A protein surface that mixes carboxylates with exposed hydrocarbon poses an awkward problem: a partner must cover the greasy groups while compensating any charged ones that it strips of water. The site on this target, a BP74 N-terminal domain-containing protein from Pseudomonadota, was such a surface. All structures and binding effects described here were computed, and none of the binders was made or assayed.

The target sequence was: MSKEYRGVSERGDFHEALQAAIATAKESLPSSLVGWELVSVRGENGGFIQVNSLEVLIRVTSPEIEASEVAYFEVIDSSNKPFIIMLVEAEKIAHARKVINGTEKSKVHVQGLIVKSAESYNPNWSFHLEPSSIGFFEFAIEVCDAAASLVEEDLDSVGGAFLPGNHWCPWSSKLVREVQE

The starting design, a 68-residue minibinder, was: SEKEKLIEEMKEILKKYDEGNLTYDEYQRIKHKVHKFLDENYGLPYLFPAYSIDEFMEVLKIYLAFLE

This is the structural model for those sequences.
């Protein structure tokens, strides 16, 4: 998840709106270098009161944002139903992005420890993966392999003979895209 | 019986596999049923590791021979 900042010009001036967004970002970040990407430009002009507004939204990067970043990813397995994971470590977030863009081709499957409770970011399922436990694999032993739908159907049995240690390594899992919370 | 039903299902799955007709979902279901049955009745889940569907099908043949 990237940090977004908004800037406005009451004169319809893009440079003024952009500089306002950048200034806001720099006030909240101690780094002297701030990267940005344009997200949207929106404006209104006219009307009875003669509005002339321009709004710029930017997505910002900095060492502070990258170090504190959490990111969410959609995973699909043979159950064909979105499963959302939250990654809390910069190297794992970077790895997931490489899997999605195709530069990582070996460790493309998702594994982790099952927590038997729902999470708001993973609304389709009664369970989720403990964020700090999440990893990526190319091959794994069949003992931790199960479809997400099978995990849901027999969730009470997880951690016994079924998925011992709550360890889950679905072989058909595929990172699809990065999503917003 | 539960055992006899499982044996017949295992044979059907092996046949589907040999014919190239086994789906991933069918593989997942038979794996779960067999391991659960072996655990509940013999305390013997996961005796033989497998790292692919092909390897698991060889393991399934061993389990079938054991149960028959």
């Amino acid at each position: 998840m990237s940090k977004e900042y908004r800037g406005v010009s009451e004169r319809g001036d893009f440079h003024e709106a952009l500089q306002a967004a950048i200034a806001t970002a720099k006030e909240s970040l101690p780094s002297s270098l701030v990267g940005w990407e344009l997200v949207s430009v929106r404006g209104e002009n006219g009307g009875f009161i003669q509005v002339n507004s321009l709004e710029v939204l930017i997505r910002v990067t900095s060492p502070e944002i990258e170090a504190s970043e959490v990111a969410y990813f959609e995973v699909i397995d043979s159950s064909n139903k979105p499963f959302i994971i939250m990654l809390v470590e910069a190297e794992k977030i970077a790895h997931a992005r490489k899997v999605i863009n195709g530069t990582e081709k070996s460790k493309v499957h998702v594994q982790g420890l099952i927590v038997k409770s729902a999470e708001s970011y993973n609304p389709n399922w009664s369970f989720h993966l403990e964020p700090s436990s999440i990893g990526f694999f190319e091959f794994a032993i069949e003992v931790c392999d199960a479809a997400a739908s099978l995990v849901e159907e027999d969730l009470d049995s997880v951690g016994g003979a079924f998925l011992p240690g709550n360890h889950w390594c679905p072989w058909s899992s595929k990172l699809v895209r990065e999503v917003q919370e | 019986s539960e055992k006899e039903k499982l044996i017949e299902e295992m044979k059907e799955i092996l046949k589907k596999y040999d014919e190239g007709n086994l789906t991933y979902d069918e593989y997942q279901r038979i794996k779960h049923k067999v391991h659960k049955f072996l655990d509940e009745n013999y305390g013997l889940p996961y005796l033989f590791p497998a790292y692919s569907i092909d390897e698991f099908m060889e393991v399934l043949k061993i389990y079938l021979a054991f149960l028959e």

The binder met the target through its second helix and the following loop. Each variant was made from the running best, initially the starting design, and compared with it.

The first variant had glutamine in place of Lys31, a second-helix residue that formed a salt bridge with the target's Asp145 and hydrogen-bonded to the backbone of Glu142 and Asp145. For binding to the target, the edit was predicted to be harmful. The variant could not be placed reliably, but a shorter, neutral amide would presumably forfeit the charge pairing. Lysine stayed.

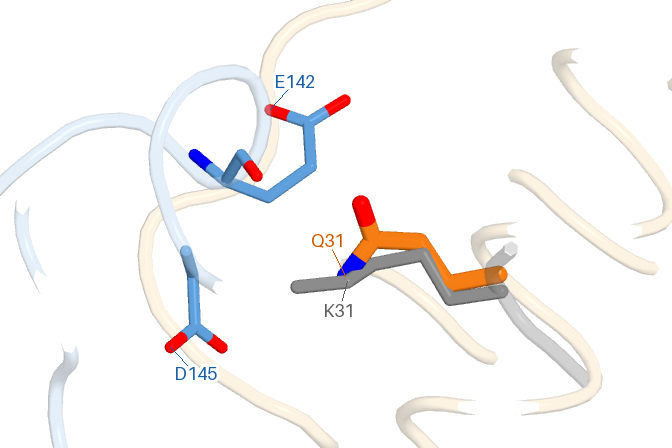
Glutamine (orange) in place of Lys31 (gray), with the target's Glu142 and Asp145 in blue. Dashes in these pictures mark polar contacts in a single prediction; the discussion ignores those that don't recur across predictions.

Next came lysine in place of Asn21, a binder loop residue with no persistent target contact. With this edit applied, binding was expected to stay flat. The lysine found no partner either, suggesting that added positive charge did little away from the interface. The edit was not kept.

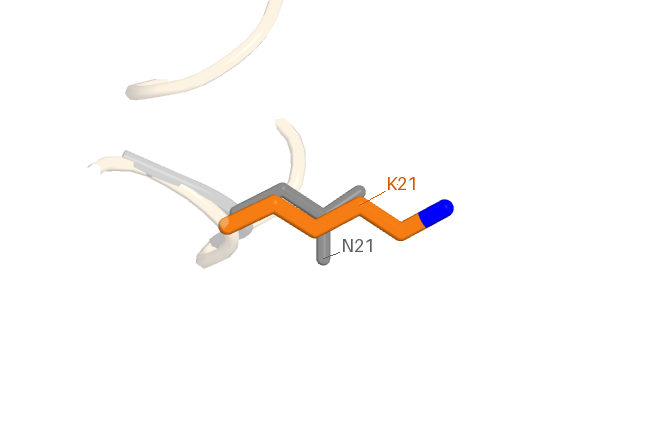
Lysine in place of Asn21, with no target residue near enough to show.

On the second helix, Lys36 formed a salt bridge with the target's Asp154. Tyrosine in place of Lys36 gave a worse predicted binder. No dependable arrangement of the complex emerged, though the likely cost was the ion pair, which a neutral phenol cannot supply. Lys36 remained.

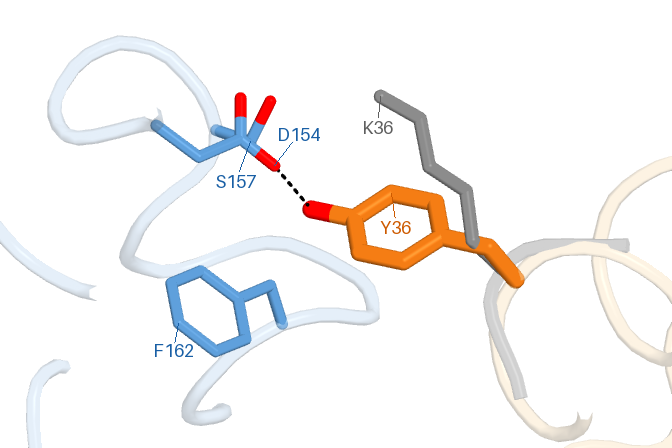
Tyrosine in place of Lys36, near the target's Asp154, Ser157 and Phe162.

Phenylalanine in place of Tyr27 removed the hydroxyl from a second-helix ring that rested against the target's Trp171. With this edit, the modelled complex seemed more tightly bound. The new ring still met Trp171, and the binder's His35 gained contact with the target's Glu142. The hydroxyl had perhaps cost some desolvation without earning a hydrogen bond to the target. This variant became the running best.

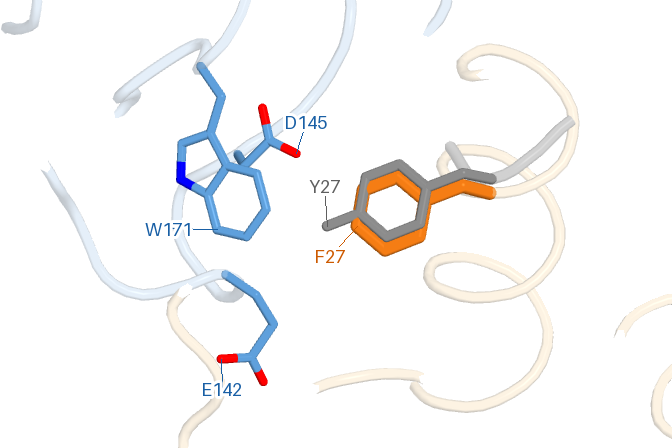
Phenylalanine in place of Tyr27, with the target's Glu142, Asp145 and Trp171.

In the binder's interface loop, Ala50 lay against the target's Glu142 and held it through backbone hydrogen bonds. The variant with threonine in place of Ala50 showed poorer computed binding. Threonine preserved those bonds and added another to Glu142, but the packing disappeared, as did a hydrogen bond from the binder's Tyr24 to the target's Asp145. The branched side chain may have disturbed a close fit, and alanine was retained.

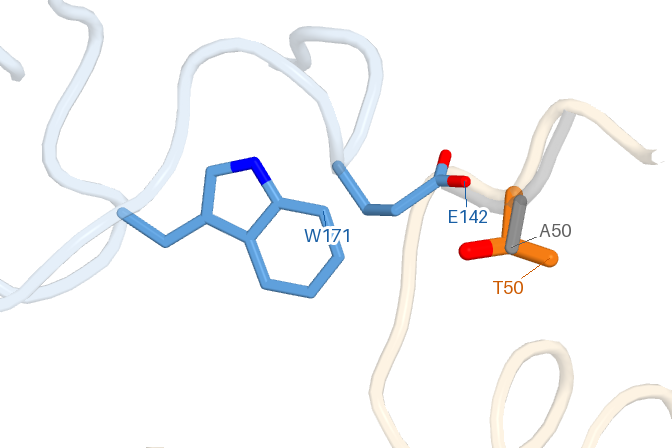
Threonine in place of Ala50, beside the target's Glu142 and Trp171.

Gln28, on the second helix, touched the target's Ala146 and hydrogen-bonded to Asp145 and the backbone of Ala147. For predicted binding, leucine in place of Gln28 was inconsequential. Leucine lay against the same residues without hydrogen bonds, while the binder's Lys31 lost its salt bridge to Asp145. Nonpolar contact apparently offset the polar losses, and the running best was unchanged.

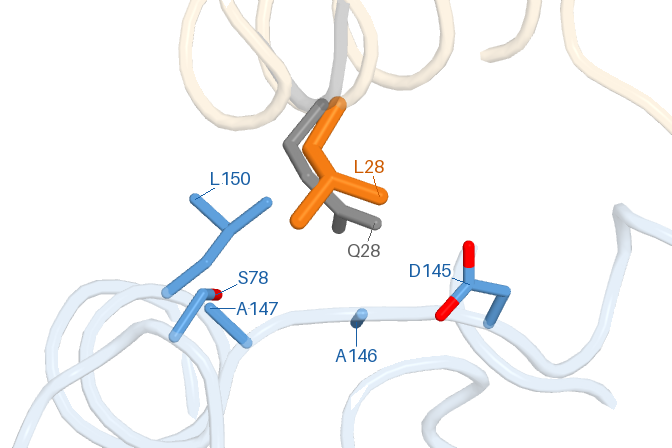
Leucine in place of Gln28, among the target's Asp145, Ala146, Ala147 and Leu150.

Arginine in place of Lys31 offered a different cation where the binder paired with the target's Asp145 and bonded to the nearby backbone. With this edit applied, binding was expected to go up. Arginine kept the salt bridge and the backbone bond at Asp145, gave up the one at Glu142, and lay against both residues. The binder's Gln28 traded contacts with the target's Asp145 and Ala146 for Leu150, and its Tyr46 gained contact with Glu142 as His35 lost it. The broad, flat guanidinium probably covered this acidic patch better than an ammonium group. Arg31 was carried forward with Phe27.

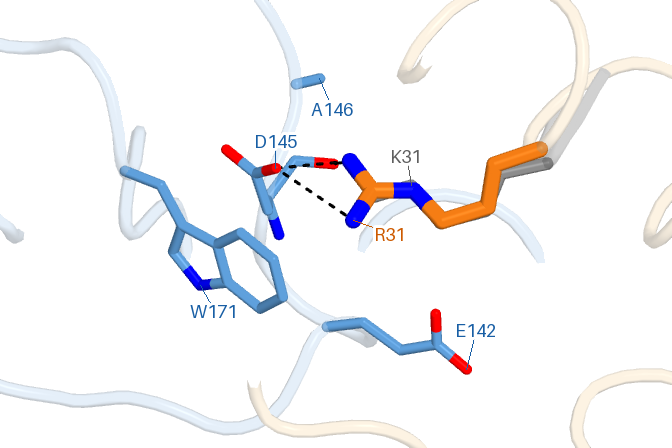
Arginine in place of Lys31, with the target's Glu142, Asp145, Ala146 and Trp171.

Pro49, in the interface loop, leaned on the target's Ile141. Leucine in place of Pro49 brought no change in predicted binding. Leucine also met Ile141, amid some reshuffling of neighbouring loop contacts, so hydrocarbon surface seemed to matter more here than proline's rigid ring. The edit was set aside.

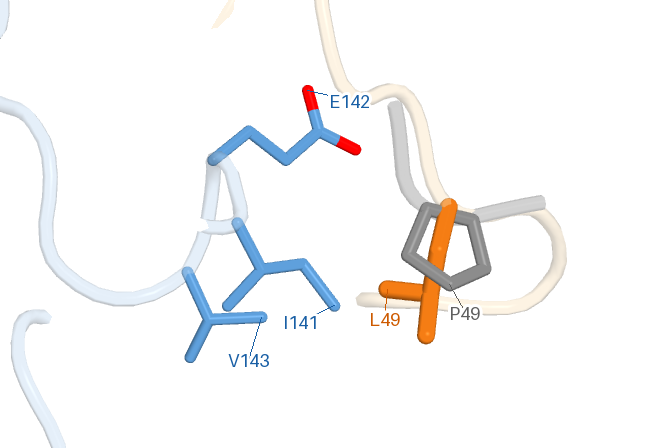
Leucine in place of Pro49, alongside the target's Ile141, Glu142 and Val143.

Isoleucine in place of His32 altered a second-helix residue that touched the target's Leu150 and Phe162 and hydrogen-bonded to Asp154. With isoleucine, the computed complex seemed more tightly bound. Only the Phe162 contact survived at this position, but the binder's Gln28 recovered its contacts with Asp145 and Ala146, and its Tyr24 reached the target's Trp171. An aliphatic group may have suited the phenyl ring while letting the helix settle better. Ile32 joined the running best.

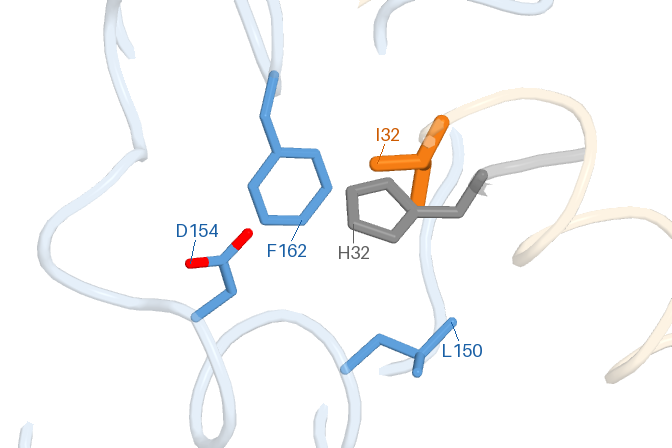
Isoleucine in place of His32, near the target's Leu150, Asp154 and Phe162.

The next variant had leucine in place of Phe27, the binder's ring against the target's Trp171. It showed much poorer predicted binding. Leucine made no lasting target contact, and the binder's Tyr24 lost Trp171, Gln28 its hydrogen bond to Asp145, and His35 a contact with Glu142. Since both tyrosine and phenylalanine had reached the indole, hydrophobicity without an aromatic ring's reach and flat face appeared insufficient. Phe27 stayed.

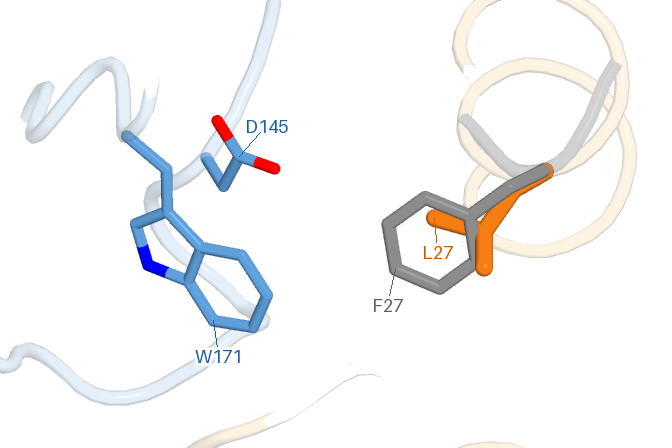
Leucine in place of Phe27, with the target's Asp145 and Trp171.

Lysine in place of Ala50 put a positive charge on the loop residue whose backbone held the target's Glu142. For binding, the edit was predicted to be severely harmful. No trustworthy geometry was obtained. Taken with the threonine result, this suggested too little room for a larger side chain, even a complementary charge. Alanine again remained.

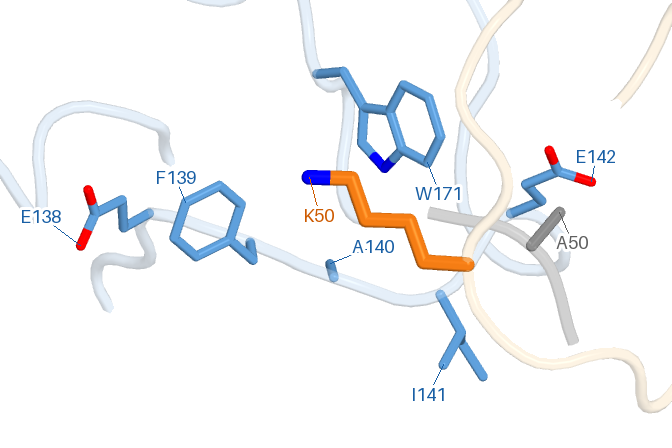
Lysine in place of Ala50, amid the target's Glu138 through Glu142 and Trp171.

The binder's Arg31 now bonded to the backbone of the target's Glu142 and Asp145, besides forming its salt bridge. With histidine in place of Arg31, binding was expected to go down sharply. Histidine still touched Glu142 and bonded to the Asp145 backbone, but the salt bridge was gone, and the binder's Ala50 no longer nestled against Glu142. New packing elsewhere did not compensate. Like glutamine, the short, mostly neutral imidazole probably lacked the necessary charge and reach, and arginine was kept.

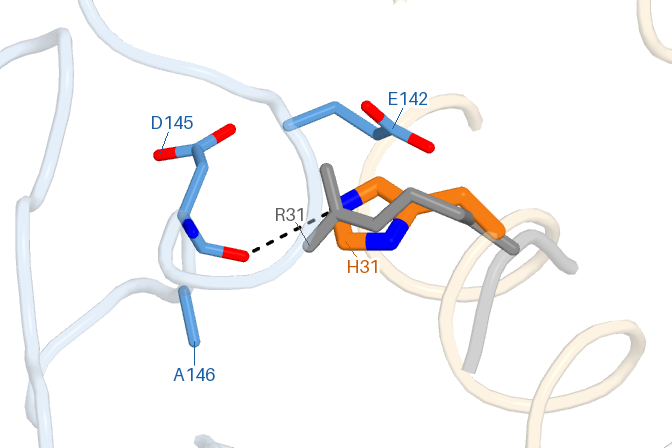
Histidine in place of Arg31, beside the target's Glu142, Asp145 and Ala146.

In the running best, Gln28 hydrogen-bonded to the target's Asp145 and Ala147 and touched Ala146 and Leu150. Threonine in place of Gln28 gave a far worse predicted binder. It only grazed Asp145, Ala146 and Leu150, although the binder gained contacts elsewhere with Leu150 and Gly160. Because leucine had been tolerated in an earlier background, lost length or the poor fit of a beta-branched residue in a helix was a likelier cause than lost hydrogen bonds alone. Glutamine stayed.

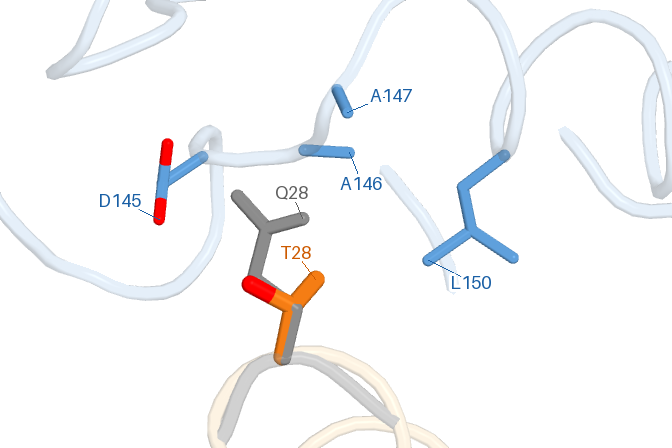
Threonine in place of Gln28, with the target's Asp145, Ala146, Ala147 and Leu150.

Valine in place of Ile53 shortened a third-helix side chain that merely brushed the target's Trp171. With valine, the modelled complex seemed just as tightly bound. The contact remained marginal, so there was presumably little to lose. The edit was not adopted.

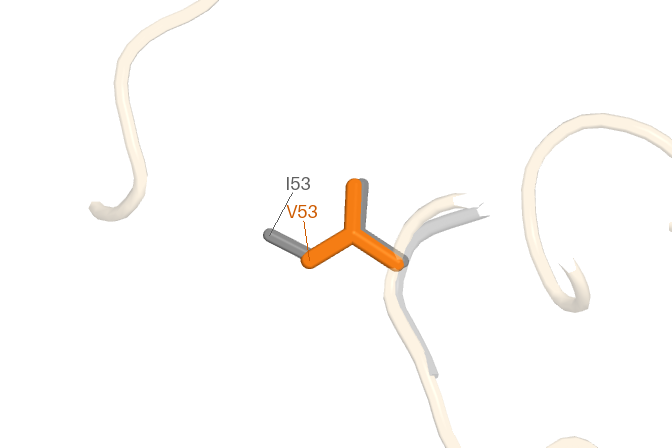
Valine in place of Ile53, with no target residue close enough to be drawn.

Tyr51, in the binder's interface loop, covered the target's Ala140 and Ile141. The variant with leucine in place of Tyr51 showed much poorer computed binding. Its placement on the target was uncertain, but the smaller side chain plausibly could not replace the ring's broad surface. Tyrosine was retained.

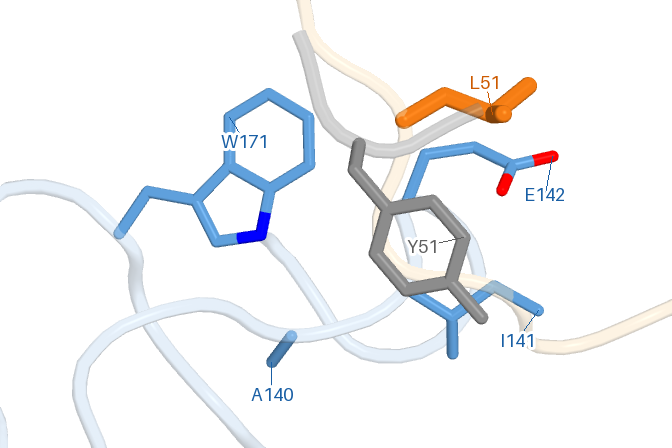
Leucine in place of Tyr51, overlaid on the earlier design's pose, with the target's Ala140, Ile141, Glu142 and Trp171.

The best design overall thus carried Phe27, Arg31 and Ile32. It was predicted to bind far better than the start, and its interface was modelled with confidence.

Its sequence was: SEKEKLIEEMKEILKKYDEGNLTYDEFQRIRIKVHKFLDENYGLPYLFPAYSIDEFMEVLKIYLAFLE

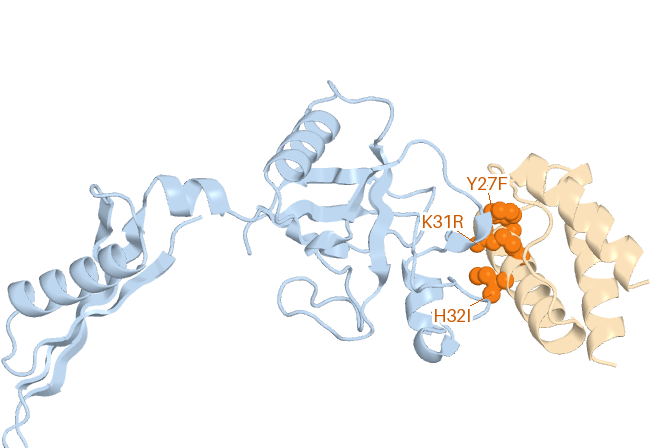
The final complex, with the target pale blue, the binder pale orange, and the side chains that differ from the start as orange spheres.

The predictions favoured a binder with long cations aimed at particular target acids: arginine at binder position 31 for Asp145, and lysine at 36 for Asp154. For the target's nonpolar groups they favoured phenylalanine at 27 against Trp171, isoleucine at 32 against Phe162, and tyrosine at 51 over Ala140 and Ile141. Position 28 appeared to need the reach of glutamine or leucine, and position 50 a small residue whose backbone could sit close to Glu142. The binder's Tyr24 and Tyr46 also lined the interface, and its Arg29 paired with the target's Glu153, but none of these was varied. The edits at 21, 49 and 53 made little difference. The changes to avoid, by these predictions, were neutralizing the cations at 31 and 36, exchanging the rings at 27 and 51 for leucine, shortening residue 28 and enlarging residue 50.